# A nanobody against an IS200/IS605 family transposase

The target is an IS200/IS605 family transposase from Chitinophagaceae, or possibly one domain of it. Its binding site combines helical surface, a short loop and a strand, with acidic side chains in one region and a cluster of arginines in another.

Target sequence: MSNTWKQSAVHVVFAPKYRQALLLPSIREHVESHMAGKIDGMDHQLMAIYAMPDHVHLLMAISMNMAPAMIMQVIKGETAHWINGQKLLPAHFEWQRGYRWFHISADRVPVVARYIRRQPEHHGQERFVDEDQRLMREQGVDFDPQYGFHEPL

Starting nanobody sequence: QVKLEESGGGLVQAGGSLRLSCAASERTLSDYAMAWFRQAPGAEREFVAVIDWDGKQTYYADSVKGRFTISRDNAKVTVYLQMNNLKREDTAVYFCAVTFNAYGRGREKFYKYWGQGTQVTVSS

Predicted starting complex, target first:
């Protein structure tokens, strides 16, 4: 490990293919626990997670020595494989391609963690597509509808 | 400075009950998971139970399931451990600890703050 190695906190958002509400509440804790195990297995620290039926929020502390694409391949790929292998859902499960990856300053970690833990409360008033657009703007990222998450069918 | 203050330990006869409390000094810790660990003389510290920030997710070590109940009062930023049907093997120093979420369960490396411990002694 480098003497300059530092943890980086990241807020990650991703969704099932077609944004169907496939992550049933009955499997939420199983899915969250599985992802937590994968994050721990990569030596990253899960800080907050909420798997809504149509999208997932993660907050985690990661080491700077692993590329985001590799981290997300493990989290999304291994979880989809496990969901299908355990037959947790009546149909084949896939994630939508892509994810949001927002770097979070240390002083913002508690605020973001609380936001993630209270996802059901937030979505009583805000659709996911509107949340995604707002989060992109808050991080200074231009929102392009062409690359937004798909609307549900 | 975050401080965790355990209380409620003591001497109890086998089959008896005790209730441990741990109060956190910072209100912001009401957003965190809280747990109990214990360490018997000459043994490694072991996980007992954890409760998530909202009280809805709990996990217990197999050795205490059905006998111990973890609960919390977020207004007081306090976690409790109700210990029933105590056995000699429950004799240990009990530590309160805080982490981000309950999914880490017994993984000590994820616990940020630790109390000083309270002694529980179960006599035969």
């Amino acid at each position: 490990m480098s003497n300059t190695w530092k943890q980086s906190a990241v807020h990650v958002v991703f969704a099932p293919k077609y944004r169907q509400a496939l992550l049933l509440p009955s499997i939420r804790e199983h899915v969250e626990s599985h992802m937590a195990g994968k994050i721990d297995g990569m030596d990253h620290q899960l800080m907050a997670i909420y798997a809504m039926p149509d999208h997932v929020h993660l907050l985690m502390a990661i080491s700077m020595n692993m590329a985001p694409a590799m981290i997300m391949q493990v989290i999304k790929g291994e979880t989809a494989h496990w969901i299908n292998g355990q037959k947790l859902l009546p149909a084949h499960f896939e994630w939508q391609r892509g994810y949001r990856w927002f770097h979070i300053s240390a002083d913002r970690v508690p605020v973001v963690a609380r936001y993630i833990r209270r996802q059901p409360e937030h979505h009583g008033q805000e659709r996911f597509v509107d949340e995604d657009q707002r989060l992109m703007r808050e991080q200074g990222v231009d929102f392009d509808p062409q690359y937004g998450f798909h609307e549900p069918l | 400075q975050v401080k965790l203050e355990e209380s409620g330990g003591g001497l109890v006869q086998a089959g008896g009950s005790l209730r441990l409390s741990c109060a956190a000094s910072e209100r912001t810790l009401s957003d965190y998971a809280m747990a109990w660990f214990r360490q018997a003389p000459g043994a490694e510290r072991e996980f007992v139970a954890v409760i998530d920030w909202d009280g809805k997710q709990t996990y217990y070590a197999d050795s205490v399931k059905g006998r111990f109940t973890i609960s919390r009062d977020n207004a007081k930023v306090t976690v409790y451990l109700q210990m029933n049907n105590l056995k000699r093997e429950d004799t240990a120093v009990y530590f309160c600890a805080v982490t981000f979420n309950a999914y880490g369960r017994g993984r000590e490396k994820f616990y940020k703050y630790w109390g000083q411990g309270t002694q529980v002694t179960v006599s035969s």

Residues are numbered sequentially along each chain, not by an antibody scheme. All structures and binding outcomes here come from computer prediction, with nothing measured in the lab. Each trial makes substitutions in the template, the best design up to that point.

## CDR3 along the target's strand

Problem: In the nanobody's CDR3, Asn101 hydrogen-bonds to the backbone of target Leu46. What does Asn101Thr do?

Solution: The substitution is predicted to be helpful, and it enters the template. Thr101 gives up the hydrogen bond and rests against Leu46, which binder Tyr103 now reaches too. Threonine's methyl group probably suits this nonpolar neighbor better than an amide does.

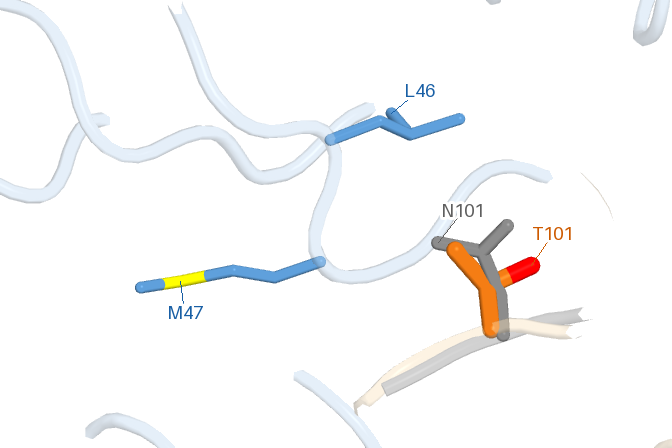
Asn101Thr beside Leu46 and Met47, with the old side chain in gray, the new one in orange and target residues in blue. Throughout, dashed lines are the polar contacts of just the one model drawn; some don't hold up in repeat predictions, and the text doesn't count them.

Problem: Binder Phe110 lies against target Asp40 and Gln45, and its backbone hydrogen-bonds to Gln45. How does Phe110Trp fare?

Solution: Tryptophan is predicted to be helpful and is carried forward. It preserves the Gln45 contacts, spreads onto target Asp43 and His44, and hydrogen-bonds to Asp40. The likely advantage is that an indole offers both a broader face and an NH donor for a carboxylate.

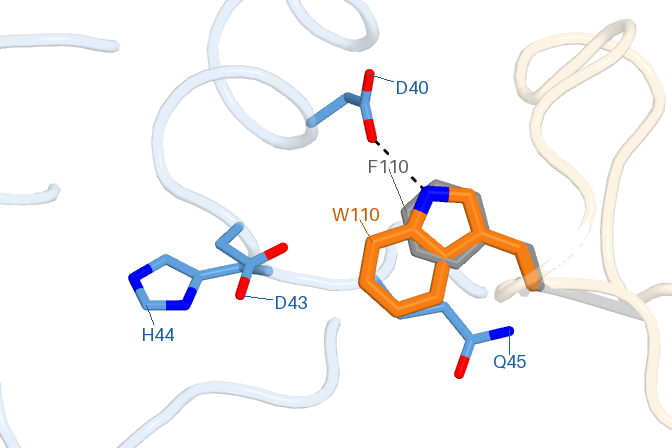
Phe110Trp with target Asp40, Asp43, His44 and Gln45.

## The acidic patches

Problem: Binder Gln57, in CDR2, touches target Glu29, Ala102 has no lasting contact, and Trp110 spans Asp40, Asp43, His44 and Gln45. What follows from Gln57Lys, Ala102Pro and Trp110Tyr?

Solution: The set is predicted to be harmful, so the template stands. Lys57 forms a salt bridge with Glu29 but also nears the target's positive Arg28, while Pro102 stays clear of the target. Tyr110 hydrogen-bonds to Asp40 and the His44 backbone, yet no longer covers Asp43. Charge repulsion or the smaller ring could be responsible.

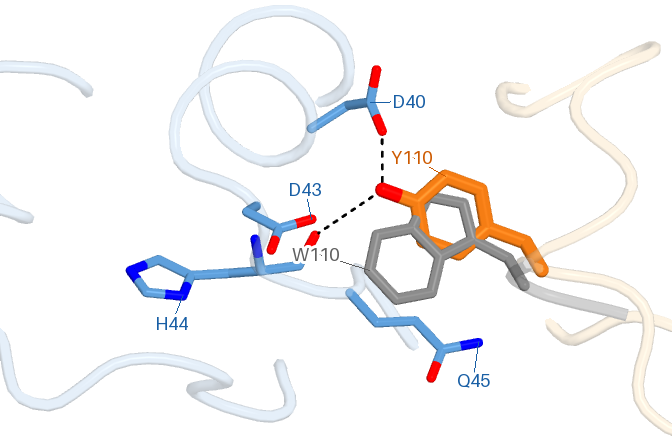
Trp110Tyr with target Asp40, Asp43, His44 and Gln45.

Problem: Binder Arg105 hydrogen-bonds to target Ser33, Gln57 meets Glu29, and Trp110 covers the stretch from Asp40 to Gln45. What about Gln57Lys, Arg105Tyr and Trp110Phe?

Solution: This combination is predicted to be harmful and is dropped. Lys57 only grazes Glu29, Tyr105 makes no sustained contact, and Phe110 keeps His44 and Gln45 but loses both aspartates. The loss at position 110 fits the earlier preference for tryptophan, though the other substitutions may contribute.

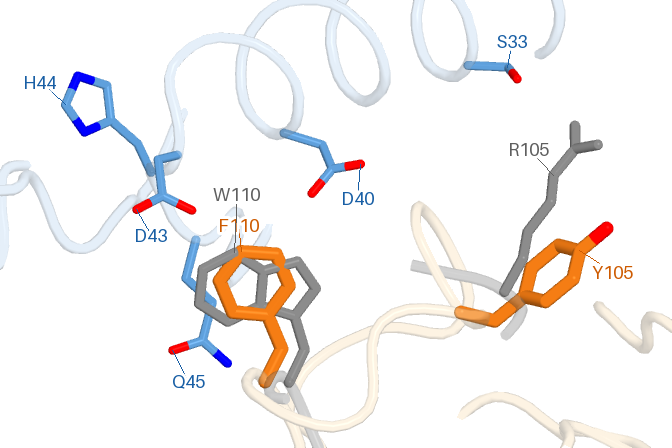
Trp110Phe and Arg105Tyr with target Ser33, Asp40, Asp43, His44 and Gln45.

## The body of CDR3 and its neighbors

Problem: Binder Phe100 sits against target Met47 and Val109, with a hydrogen bond from its backbone to Arg117. Tyr103 hydrogen-bonds to Glu32 and touches Ser33, Ala36, Leu46 and Ile49, while Arg105 bonds to Ser33. What do Phe100Tyr, Tyr103Glu and Arg105His do?

Solution: They are predicted to be very harmful and are not kept. The nanobody settles in a different position, with Glu103 off the helix and against target Leu46, Met47 and Ala48. Tyr100 loses the Arg117 bond, and His105 finds no regular partner. A carboxylate near Glu32 is plausibly repelled, but it is not tested alone.

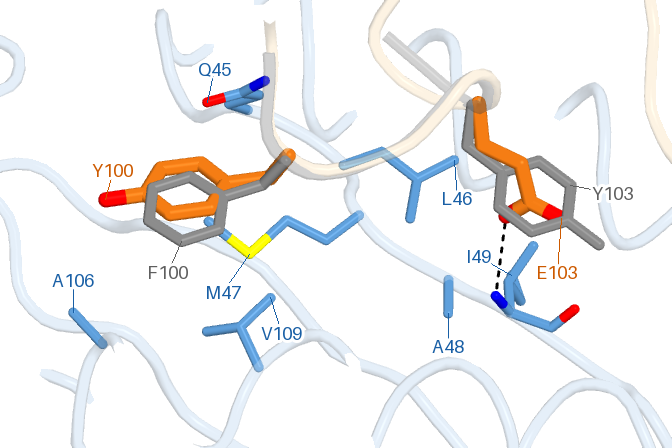
Tyr103Glu and Phe100Tyr near target Gln45 to Ile49 and Val109, with the old binder laid onto the new pose.

Problem: Binder Thr99 brushes target Gln45, Tyr103 bonds to Glu32 and covers the nearby helix, and Arg107 forms salt bridges with Asp40 and Asp43. How do Thr99Ser, Tyr103Phe and Arg107Asn fare?

Solution: The trio is predicted to be very harmful, leaving the template unchanged. The variant cannot be placed reliably, so its contacts are unknown. Removing both the tyrosine hydroxyl and the arginine charge may leave too little to pair with the target's acids.

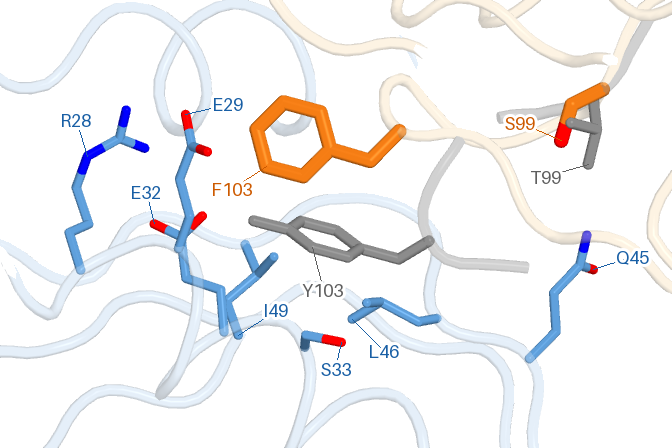
Tyr103Phe and Thr99Ser near target Glu32, Ser33, Gln45, Leu46 and Ile49, with the variant laid onto the earlier design's pose.

Problem: In CDR1, Asp31 forms salt bridges with target Arg114 and Arg118, and its backbone bonds to Arg117. Phe100 meets Met47 and Val109, and Tyr103 bonds to Glu32. What comes of Asp31His, Phe100Ile and Tyr103Lys?

Solution: A very harmful effect is predicted, and the variant is discarded. No trustworthy binding arrangement emerges. An acid facing the arginines and both aromatic rings disappear at once, and any of these losses could matter.

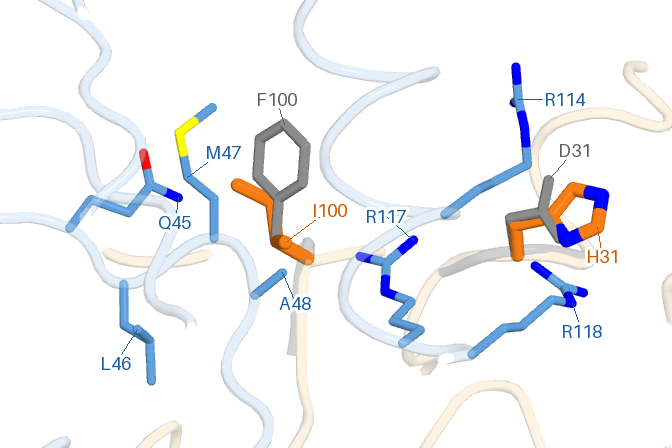
Phe100Ile and Asp31His near target Gln45, Met47, Arg114, Arg117 and Arg118, with the variant laid onto the earlier design's pose.

Problem: Binder Ala102, Gly104 and Lys112 have no lasting contact with the target. What do Ala102Pro, Gly104Ser and Lys112Leu do?

Solution: Together they are predicted to be helpful, and all three join the template. Pro102 and Ser104 remain out of contact, and Leu112 just skims target Gln45. Nearby, binder Phe100 trades Val109 for Gln45 and Thr101 gains Met47, while Tyr103 loses Leu46 and Arg107 its bridge to Asp43.

These contacts do not clearly explain the gain. Proline and serine may restrict the loop's flexibility, but no single substitution can take credit, and Pro102 also appears in an earlier losing set.

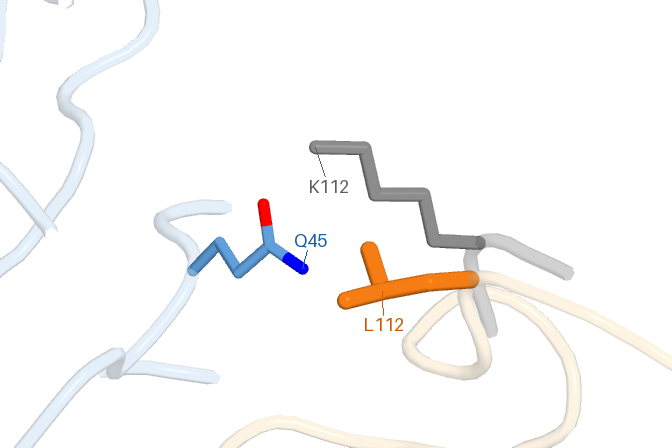
Lys112Leu beside target Gln45.

## The helix around Glu32 and the arginine cluster

Problem: Binder Tyr103 hydrogen-bonds to target Glu32 and lies against it, Ser33, Ala36 and Ile49. What is the effect of Tyr103Pro alone?

Solution: Proline is predicted to be very harmful and is not adopted. The modelled complex is too uncertain to show contacts. Proline lacks tyrosine's reach and hydroxyl, and it may also distort the loop.

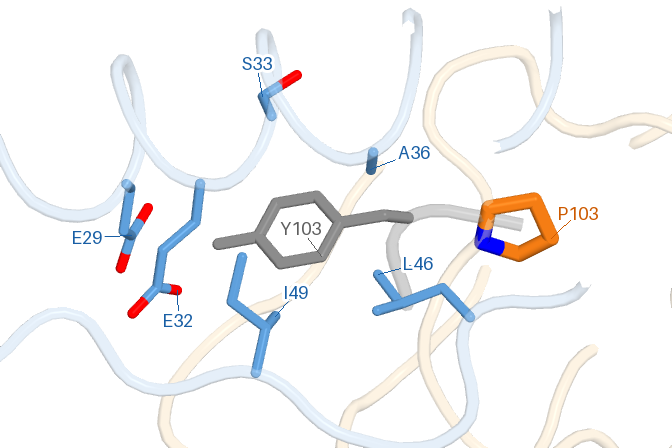
Tyr103Pro near target Glu32, Ser33, Ala36 and Ile49, with the variant laid onto the earlier design's pose.

Problem: With binder Tyr103 bridging the same target residues, from Glu32 to Ile49, how does Tyr103Thr fare?

Solution: This too is predicted to be very harmful, and tyrosine stays. Again there is no dependable placement. Threonine has a hydroxyl, but is probably too short to deliver it to Glu32 or fill the ring's space.

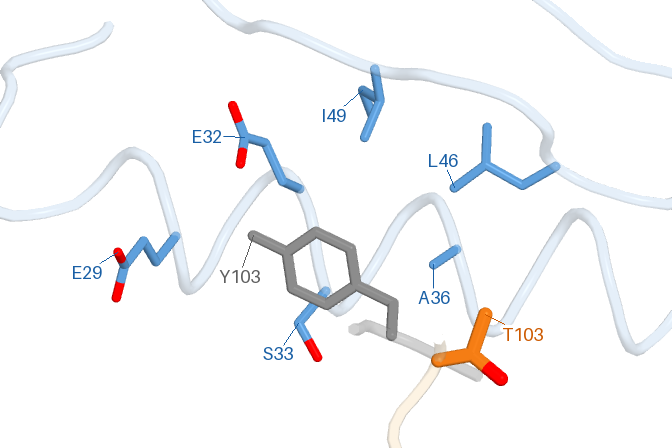
Tyr103Thr with target Glu29, Glu32, Ser33, Ala36, Leu46 and Ile49.

Problem: Binder Asp31 now has a salt bridge to target Arg114 and a bond from its backbone to Arg117. What does Asp31Glu do?

Solution: The substitution is predicted to be harmless, with no clear gain, so the template keeps aspartate. Glu31 retains both interactions and adds a salt bridge to Arg118. The flexible arginines seem to accommodate either length of acid.

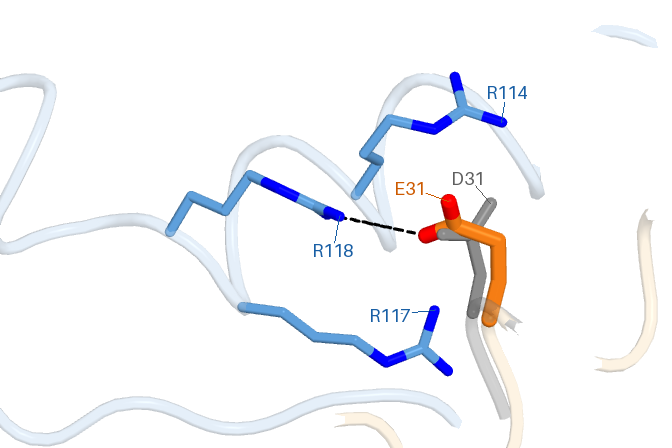
Asp31Glu with target Arg114, Arg117 and Arg118.

Problem: Binder Asp31 pairs with target Arg114, Phe100 rests against Gln45 and Met47, and Arg107 pairs with Asp40. What results from Asp31Asn, Phe100Met and Arg107Tyr?

Solution: The prediction is that they are very harmful, and none is retained. Asn31 and Met100 keep their backbone bonds to Arg117, but Met100 loses Gln45. Tyr107 still touches Asp40, though the salt bridges at positions 31 and 107 are both gone. Lost charge pairing is a likely cause, without being separable from the missing ring.

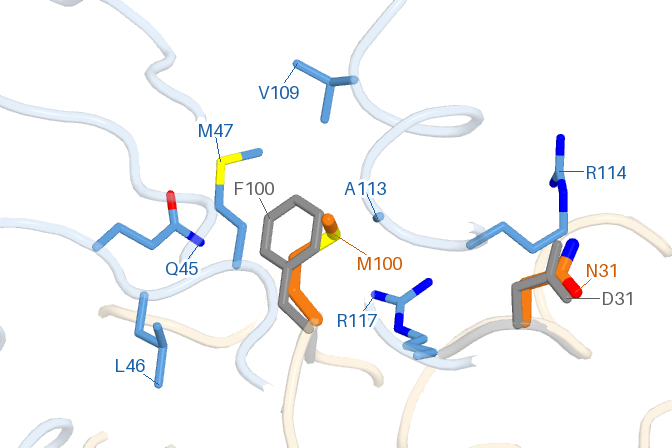
Phe100Met and Asp31Asn with target Gln45, Met47, Val109, Arg114 and Arg117.

Problem: Binder Tyr103 hydrogen-bonds to the acidic target residue Glu32 and touches Ser33, Ala36 and Ile49. What does Tyr103Lys do by itself?

Solution: Lysine is predicted to be very harmful and is rejected. It lies along Glu32, Ser33, Ala36 and Leu46 and hydrogen-bonds to Ser33, but it forms no salt bridge with Glu32 and misses Ile49. Opposite charge apparently cannot replace a rigid ring with a well-placed hydroxyl.

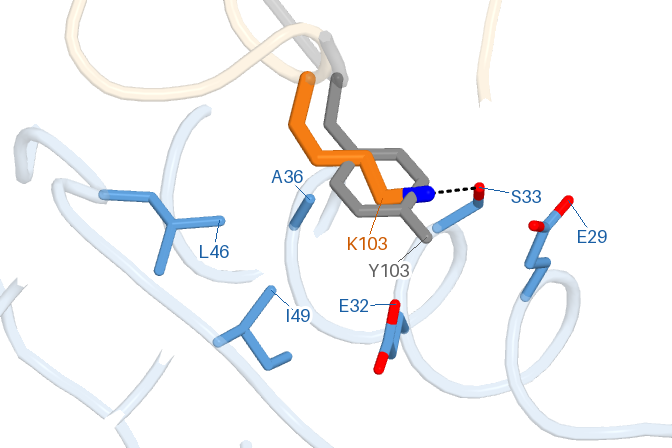
Tyr103Lys with target Glu29, Glu32, Ser33, Ala36, Leu46 and Ile49.

Problem: Binder Tyr59 lightly touches target Glu29, Thr101 rests on Leu46 and Met47, and Tyr103 bonds to Glu32. How do Tyr59Trp, Thr101Ile and Tyr103Arg fare?

Solution: The group is predicted to be very harmful, and the template holds. No credible docking arrangement is found. Losing Tyr103 may be enough, given the single substitutions there, so little can be said about Trp59 or Ile101.

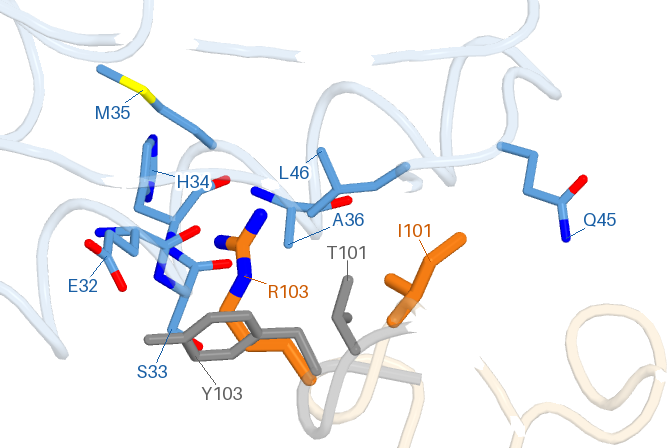
Tyr103Arg and Thr101Ile near target Glu32, Ser33, Ala36, Gln45 and Leu46, with the variant laid onto the earlier design's pose.

Problem: Binder Asp31 pairs with target Arg114, Tyr103 bonds to Glu32, and Lys109 forms a salt bridge with Asp43. What do Asp31Glu, Tyr103Phe and Lys109Thr do?

Solution: In combination they are predicted to be very harmful and are set aside. Glu31 pairs with Arg114 and Arg117. Phe103 keeps the ring's contacts but cannot hydrogen-bond to Glu32, and Thr109 lets go of Asp43, which binder Arg107 picks up. The hydrogen bonds from binder Arg105 to Ser33 and Trp110 to Asp40 also vanish. Since Asp31Glu alone is predicted to be harmless, suspicion falls on the lost hydroxyl, the lost lysine or both.

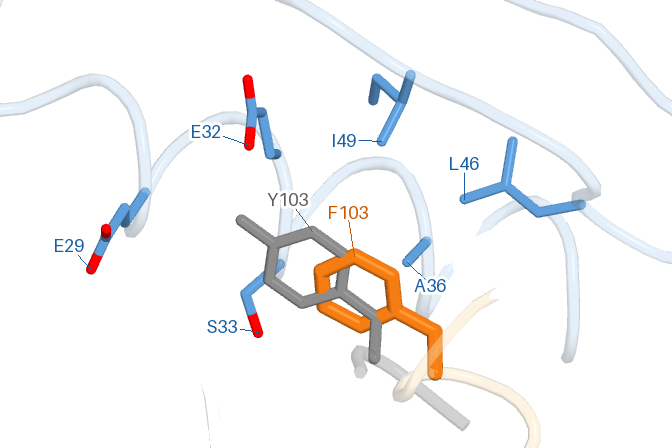
Tyr103Phe with target Glu29, Glu32, Ser33, Ala36, Leu46 and Ile49.

## The whole interface

The best design carries Asn101Thr, Ala102Pro, Gly104Ser, Phe110Trp and Lys112Leu. It is predicted to bind far better than the starting nanobody, and its interface is modelled with confidence.

Final sequence: QVKLEESGGGLVQAGGSLRLSCAASERTLSDYAMAWFRQAPGAEREFVAVIDWDGKQTYYADSVKGRFTISRDNAKVTVYLQMNNLKREDTAVYFCAVTFTPYSRGREKWYLYWGQGTQVTVSS

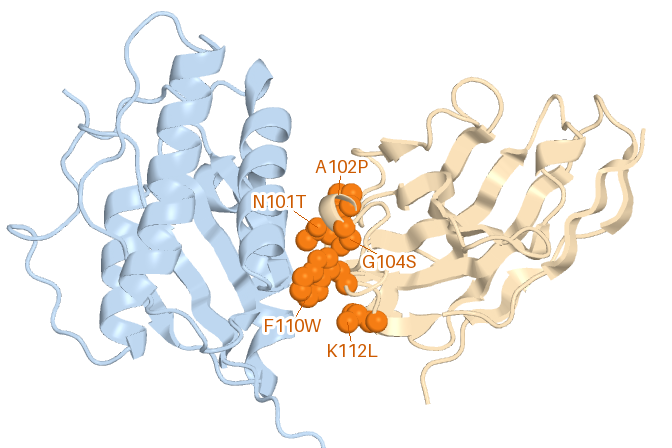
The final complex, with the target in pale blue, the binder in pale orange and side chains that differ from the start as orange spheres.

The predictions most clearly favor tyrosine at binder position 103, with its ring over target Ser33, Ala36 and Ile49 and its hydroxyl available to Glu32. Along the strand and loop, they favor threonine at 101 against Leu46 and Met47, and tryptophan at 110 to cover Asp43 through Gln45 and donate a hydrogen bond to Asp40. Pro102, Ser104 and Leu112 are favored as a group.

They also support an acid, Asp or Glu, at binder position 31 facing the target's arginines. Phe100 against Met47, Arg105 at Ser33, Arg107 at Asp40 and Lys109 at Asp43 appear worth keeping, though each is changed only alongside other residues. Trp53 against Arg117 and Arg118 is untested. The predictions argue against replacing Tyr103, shrinking the ring at 110 or neutralizing the charge pairs, and they caution that an added salt bridge need not improve a design.